The starting design is a nanobody that sits with all three of its CDR loops against the target, the plasmid maintenance system killer protein from Lactobacillaceae. Every structure here is computed, and every verdict on binding comes from a prediction of the interface, not a measurement.

Target sequence: MEAKAKNNRLERQLTDPRIRNRIFGTSVGRRIAARIDEIAAATTLDDVSRFPPSRLHALKGDRQGLFAVDVSANYRLLFAGFDDEYQQSVDTAEIVAVVFVGIEDYH

Starting nanobody: QLQLVESGGGLVQAGGSMRLSCAASGSISLNNMGWHRQAPGKQRELVAAIILDSTDYDDSVKGRFTISRDNTKNTVYLQMNSLKVEDTAVYYCARVLYYGEPAAYWGQGTQVTVSS

Numbering runs sequentially along each chain, with no antibody scheme. The binder's Leu52 and Leu97 cover a hydrophobic patch formed by target Ala80, Phe82 and Val99. CDR2 also meets target Lys6, while CDR3 reaches target Glu2 and Lys4. Both CDR1 and CDR3 touch the target loop around Tyr86. Each step is compared with the parent, the best design so far.

## Step 1: positions 54 and 97

Changing serine 54 to alanine and leucine 97 to methionine leaves predicted affinity about the same. Alanine rests on target Lys6 as serine does, and methionine keeps target Phe82 while trading Val99 for Tyr86. These look like equivalent contacts, and neither substitution is kept.

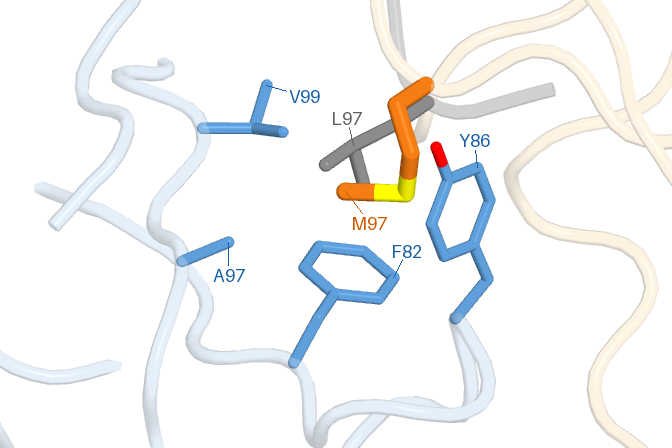
Leucine 97 to methionine near target Phe82, Tyr86, Ala97 and Val99, with the old side chain gray, the new one orange and target residues blue. Here and below, any dashes link polar atoms that lie close in one sampled model; the discussion ignores those that don't recur across predictions.

## Step 2: position 54

With serine 54 to aspartate, predicted affinity is higher. This CDR2 residue still lies against target Lys6, but now also forms a salt bridge with it and a hydrogen bond to target Asn7. These polar contacts plausibly explain the gain, and Asp54 enters the parent.

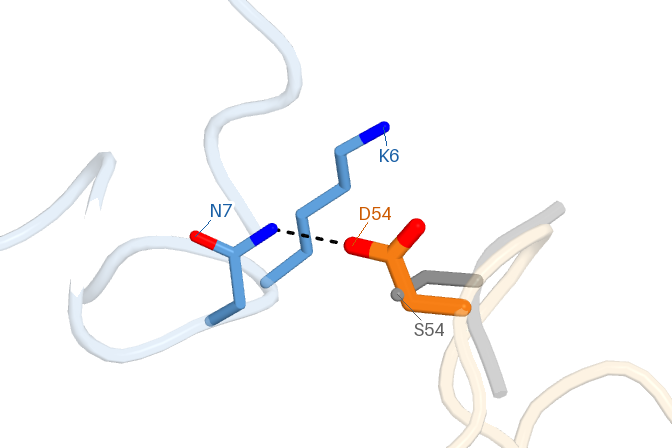
Serine 54 to aspartate beside target Lys6 and Asn7.

## Step 3: positions 28, 52 and 53

Isoleucine 28 to leucine, leucine 52 to glycine and aspartate 53 to leucine together give much lower predicted affinity. The variant cannot be placed reliably on the target. In the parent, Ile28 only grazes target Gln87, but Leu52 covers target Ala80 and Val99, and Asp53 pairs with target Lys6. Losing both packing and charge is the likely cost, and the parent stays.

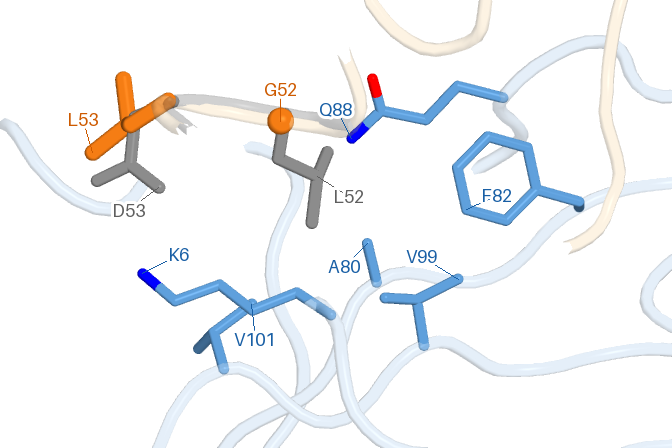
Leucine 52 to glycine and aspartate 53 to leucine, overlaid on the parent's pose near target Lys6, Ala80 and Val99.

## Step 4: positions 30, 96 and 104

This step changes leucine 30 to glycine, valine 96 to leucine and alanine 104 to lysine, and predicted affinity is higher. Where Leu30 has no steady contact, Gly30 makes a backbone-to-backbone hydrogen bond with target Gln88. Lys104 keeps alanine's contact with target Tyr86 and suits the acidic residues beside it, forming a salt bridge with Glu85 and a hydrogen bond to the Asp84 backbone. Position 96 just brushes target Tyr86 either way.

Elsewhere, the binder's Leu52 and Leu97 extend their packing, Asn31 and Asn32 give up hydrogen bonds, and Arg95 switches from target Gln87 to the Glu85 backbone. No single substitution can take the credit, and all three carry forward.

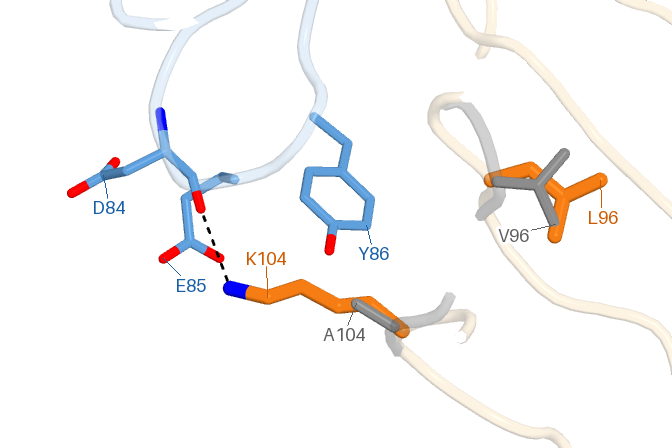
Alanine 104 to lysine and valine 96 to leucine, with target Asp84, Glu85 and Tyr86.

## Step 5: positions 54 and 96

Pairing aspartate 54 to glutamate with leucine 96 to phenylalanine makes predicted affinity far lower. The longer glutamate retains the salt bridge to target Lys6 but loses the packing against it and the bond to target Asn7. Phe96 adds no contact, and the binder's Lys104 loses its salt bridge. Either substitution could be responsible, and both are dropped.

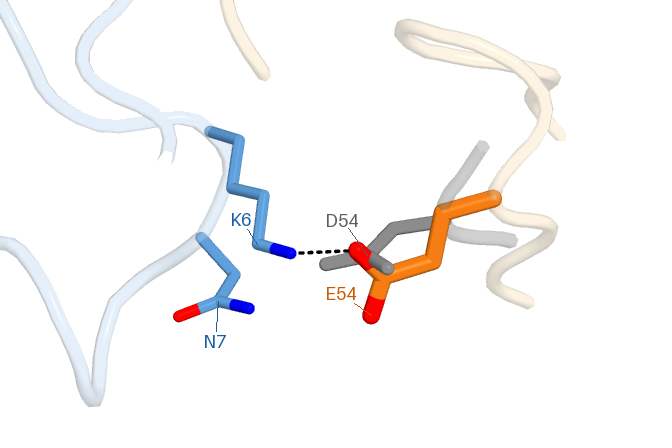
Aspartate 54 to glutamate beside target Lys6 and Asn7.

## Step 6: positions 96 and 105

After leucine 96 to tryptophan and tyrosine 105 to histidine, predicted affinity is much lower. No dependable pose emerges. Histidine may fail to reproduce Tyr105's hydrogen bond to target Glu85, or tryptophan may be too bulky for its position. The parent stands.

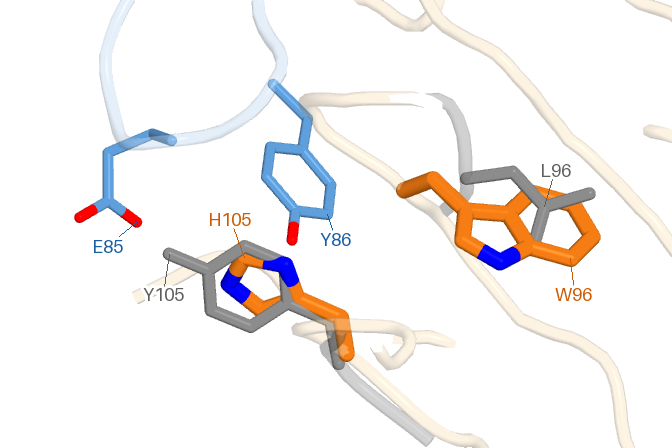
Tyrosine 105 to histidine and leucine 96 to tryptophan, overlaid on the parent's pose by target Glu85 and Tyr86.

## Step 7: position 96

Leucine 96 to phenylalanine, now alone, gives far lower predicted affinity. Both side chains hardly reach target Tyr86, yet contacts vanish elsewhere: binder Gly30 loses target Gln88, binder Asn32 loses target Phe82, and binder Leu97 loses target Ala97. The ring probably disturbs how the binder's loops sit, which could also account for step 5. Leu96 stays.

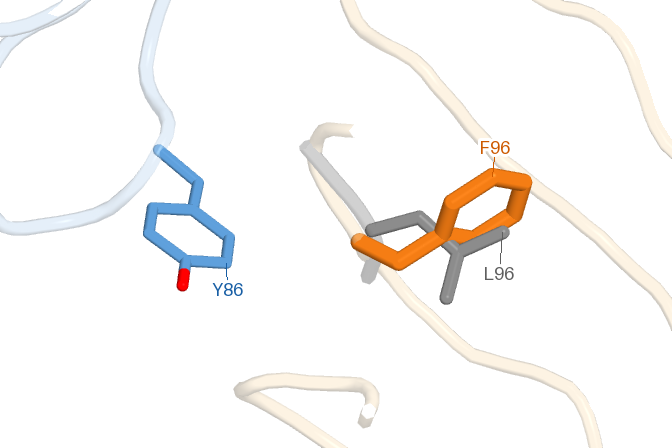
Leucine 96 to phenylalanine near target Tyr86.

## Step 8: position 32

Changing asparagine 32 to lysine sends predicted affinity much lower. The parent's Asn32, in CDR1, lies against target Phe82, whereas the variant has no trustworthy pose. A long, charged side chain may fit poorly beside that ring, and it is not kept.

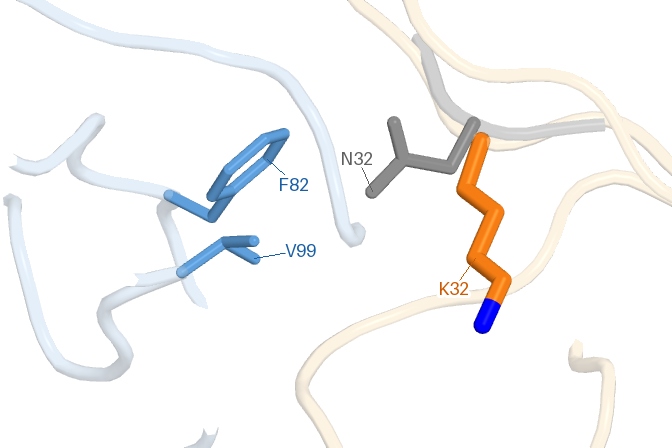
Asparagine 32 to lysine, overlaid on the parent's pose near target Phe82 and Val99.

## Step 9: positions 51, 54 and 104

With isoleucine 51 to leucine, aspartate 54 to serine and lysine 104 to alanine, predicted affinity is far lower. The placement is uncertain, but the substitutions remove charged partners of target Lys6 and Glu85 and reshape another side chain that leans on Lys6. Their effects cannot be separated, and the parent is unchanged.

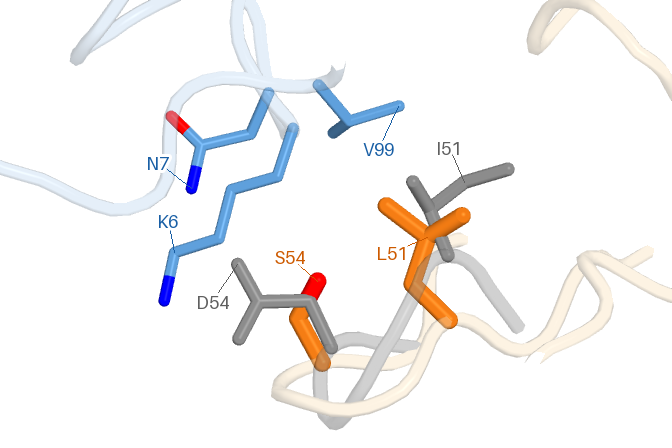
Aspartate 54 to serine and isoleucine 51 to leucine, overlaid on the parent's pose by target Lys6, Asn7 and Val99.

## Step 10: position 101

Glutamate 101 to leucine lowers predicted affinity. This CDR3 position exchanges a salt bridge with target Lys4 for packing against target Glu2, while the binder's Gly30, Tyr98 and Lys104 lose polar contacts. A hydrophobic side chain may sit awkwardly among these charges and shift the loops. The parent keeps Glu101.

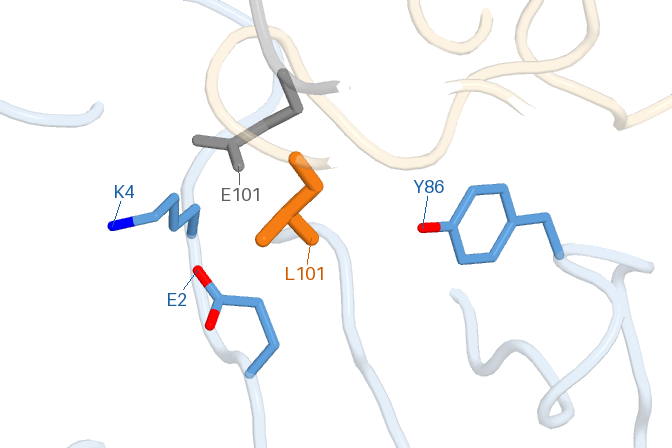
Glutamate 101 to leucine, with target Glu2, Lys4 and Tyr86.

## Step 11: position 32

For asparagine 32 to valine, predicted affinity is much lower. The complex cannot be modelled with confidence, although a hydrophobic residue might seem a natural partner for target Phe82. Since lysine also fares badly, asparagine's particular shape or polarity probably matters, and it is retained.

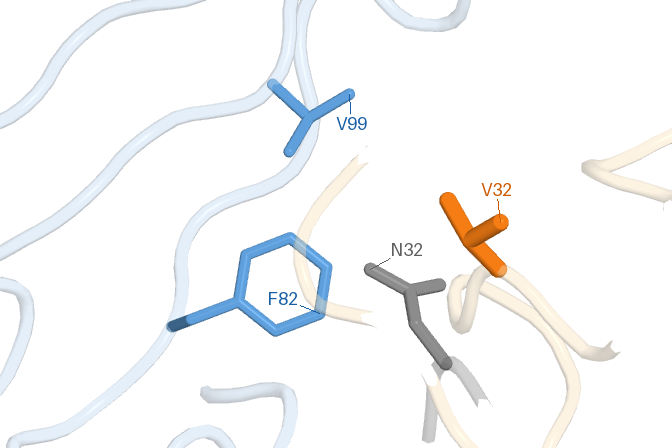
Asparagine 32 to valine near target Phe82 and Val99.

## Step 12: positions 31 and 54

Asparagine 31 to leucine with aspartate 54 to glutamine yields far lower predicted affinity. There is no reliable pose to inspect. Leucine's side chain cannot replace Asn31's hydrogen bond to target Gln87, and neutral glutamine cannot form a salt bridge with target Lys6, so either may contribute. Both are discarded.

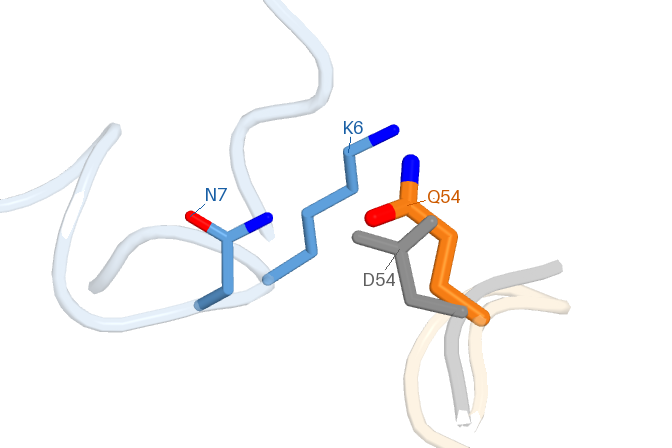
Aspartate 54 to glutamine, overlaid on the parent's pose beside target Lys6 and Asn7.

## Step 13: position 97

On changing leucine 97 to phenylalanine, predicted affinity is lower. The ring keeps leucine's contacts with target Phe82, Tyr86 and Ala97 and adds Glu2, Lys4, Val98 and Val99. However, the binder's Gly30, Arg95 and Tyr98 lose hydrogen bonds to the target backbone as others form. The wider packing may come at the expense of the surrounding fit, and Leu97 remains.

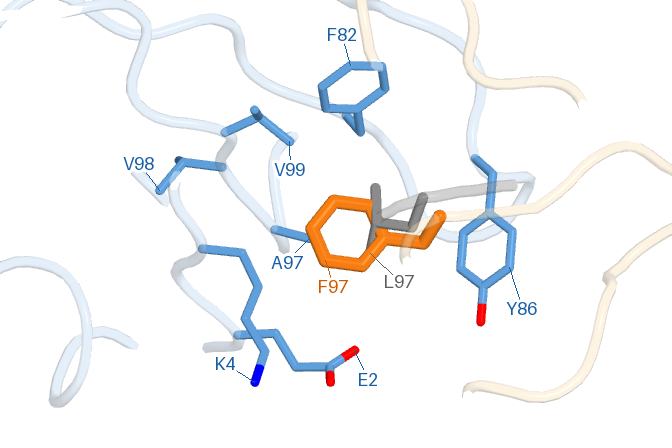
Leucine 97 to phenylalanine among target Glu2, Lys4, Phe82, Tyr86, Ala97, Val98 and Val99.

## Step 14: positions 51 and 96

Isoleucine 51 to phenylalanine and leucine 96 to valine make predicted affinity much lower. Position 51 leaves target Lys6 for Phe82, Val99 and Val101, and the binder's Leu52 loses its hold on the hydrophobic patch. Val96, like leucine, only skims target Tyr86. The ring appears to displace Leu52, though its effect is not isolated. Neither substitution is kept.

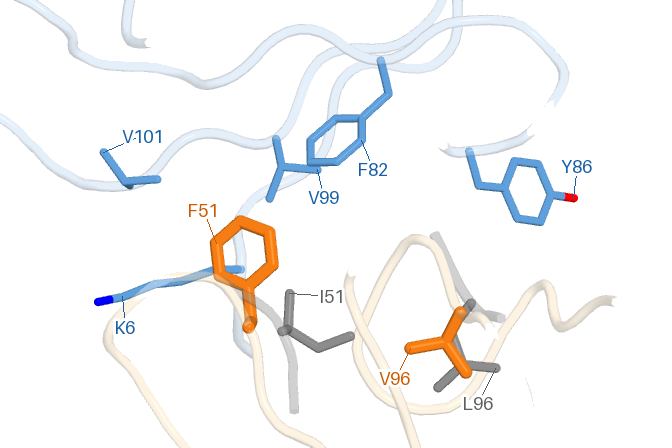
Isoleucine 51 to phenylalanine and leucine 96 to valine, with target Lys6, Phe82, Tyr86, Val99 and Val101.

## Step 15: positions 54, 96 and 98

Combining aspartate 54 to leucine, leucine 96 to isoleucine and tyrosine 98 to phenylalanine gives lower predicted affinity. Leu54 touches target Lys6 but makes no polar contacts. Phe98 still packs but lacks tyrosine's hydrogen bonds to the backbone of target Glu2 and Val98. Ile96 remains peripheral, and the binder's Lys104 loses its salt bridge. The combined polar losses are a plausible cause, and the parent stays.

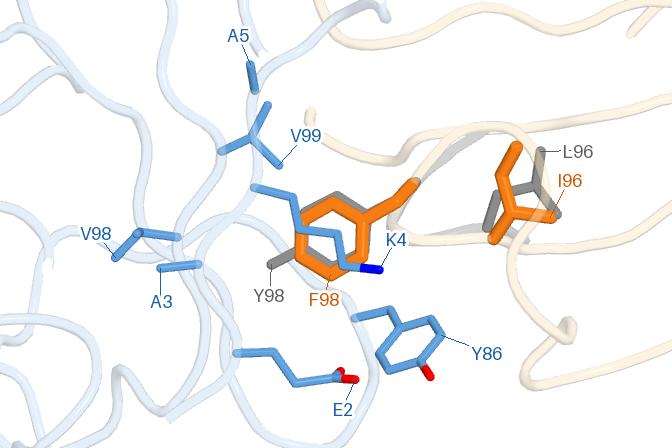
Tyrosine 98 to phenylalanine and leucine 96 to isoleucine, with target Glu2 through Ala5, Tyr86, Val98 and Val99.

## Step 16: positions 54 and 101

With aspartate 54 to serine and glutamate 101 to serine, predicted affinity is higher. The salt bridges from these positions to target Lys6 and Lys4 disappear, though Ser54 still rests on Lys6 and hydrogen bonds to target Asn7. Ser101 scarcely meets target Tyr86, but the backbone of neighboring Pro102 now bonds to it. The binder's Leu97 reaches target Glu2, while its Tyr98 loses hydrogen bonds and some packing.

The contacts do not clearly explain the gain; a small polar residue at 101 may let CDR3 settle differently. Both serines enter the parent.

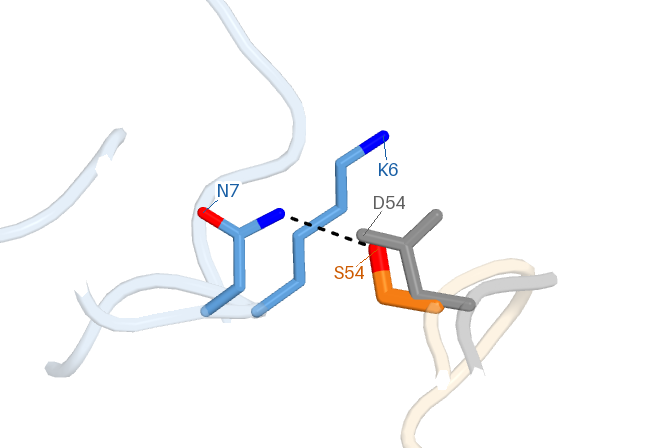
Aspartate 54 to serine beside target Lys6 and Asn7.

## Step 17: positions 30, 32 and 51

Glycine 30 to isoleucine, asparagine 32 to threonine and isoleucine 51 to phenylalanine leave predicted affinity far lower. In the parent these positions meet target Gln88, Phe82 and Lys6, respectively, but the variant finds no convincing placement. Steps 8 and 11 make position 32 a suspect without clearing the others. All three are dropped.

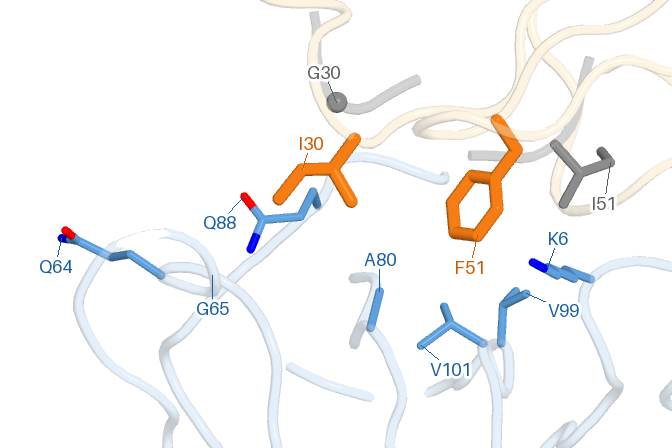
Glycine 30 to isoleucine and isoleucine 51 to phenylalanine, with target residues including Lys6, Gln88 and Val99.

## Step 18: positions 32, 54 and 98

After asparagine 32 to valine, serine 54 to aspartate and tyrosine 98 to tryptophan, predicted affinity is much lower. The pose is too uncertain to show what becomes of the contacts with target Phe82, Lys6, Asn7 and Lys4. Val32 alone is very costly in step 11 and may suffice here. The parent stands.

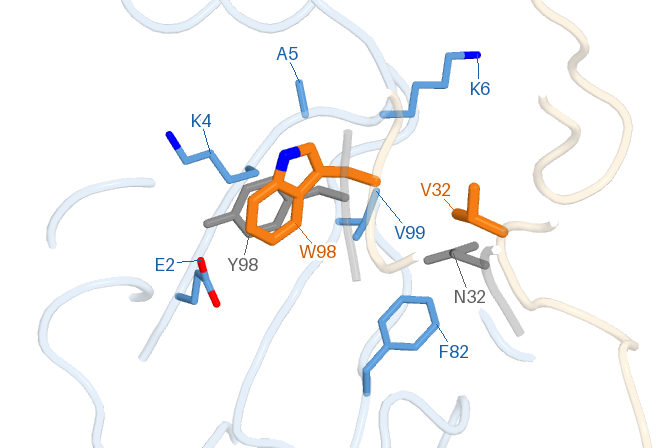
Tyrosine 98 to tryptophan and asparagine 32 to valine, overlaid on the parent's pose near target Glu2, Lys4, Phe82 and Val99.

## Step 19: position 97

Leucine 97 to glutamate gives far lower predicted affinity. Leucine nestles among target Glu2, Phe82, Tyr86 and Ala97, while the variant cannot be positioned reliably. Burying a negative charge in a mostly hydrophobic site, near another glutamate, is probably unfavorable. Leu97 is kept.

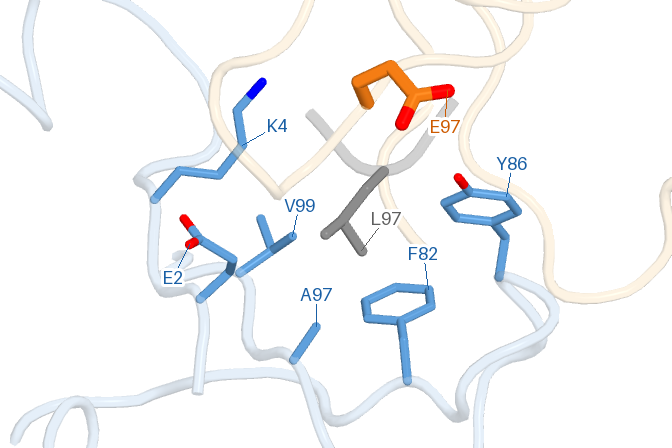
Leucine 97 to glutamate among target Glu2, Lys4, Phe82, Tyr86, Ala97 and Val99.

## The final design

The best design comes from step 16, with a confidently modelled interface and much higher predicted affinity than the start. It carries leucine 30 to glycine, valine 96 to leucine, glutamate 101 to serine and alanine 104 to lysine, with position 54 back at serine.

Final nanobody: QLQLVESGGGLVQAGGSMRLSCAASGSISGNNMGWHRQAPGKQRELVAAIILDSTDYDDSVKGRFTISRDNTKNTVYLQMNSLKVEDTAVYYCARLLYYGSPAKYWGQGTQVTVSS

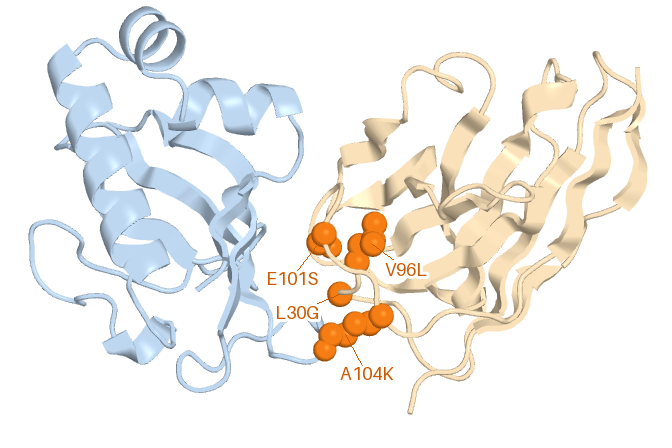
The final complex, with the target pale blue, the binder pale orange and the side chains that differ from the start as orange spheres.

## What this target wants

At the center, the predictions favor leucines at binder positions 52 and 97, covering target Ala80, Phe82, Ala97 and Val99, with the binder's Asn32 beside Phe82. Around target Lys6 and Asn7, they favor keeping the binder's Ile51 and Asp53, with a short polar residue at 54. Aspartate is preferred there in the starting design, but serine serves alongside Ser101.

Along the target loop from Asp84 to Gln88, the favored design relies largely on hydrogen bonds, many involving backbone. They come from the binder's Ser29, Gly30, Asn31, Arg95, Pro102, Lys104 and Tyr105. The support for Gly30, Leu96, Ser101 and Lys104 as improvements comes only from combined substitutions.

The predictions disfavor lysine or valine at binder position 32, phenylalanine or glutamate at 97, leucine at 101 and probably an aromatic ring at 51. They also disfavor an aromatic ring at 96, a position that hardly meets the target but appears to influence how the contacting loops sit.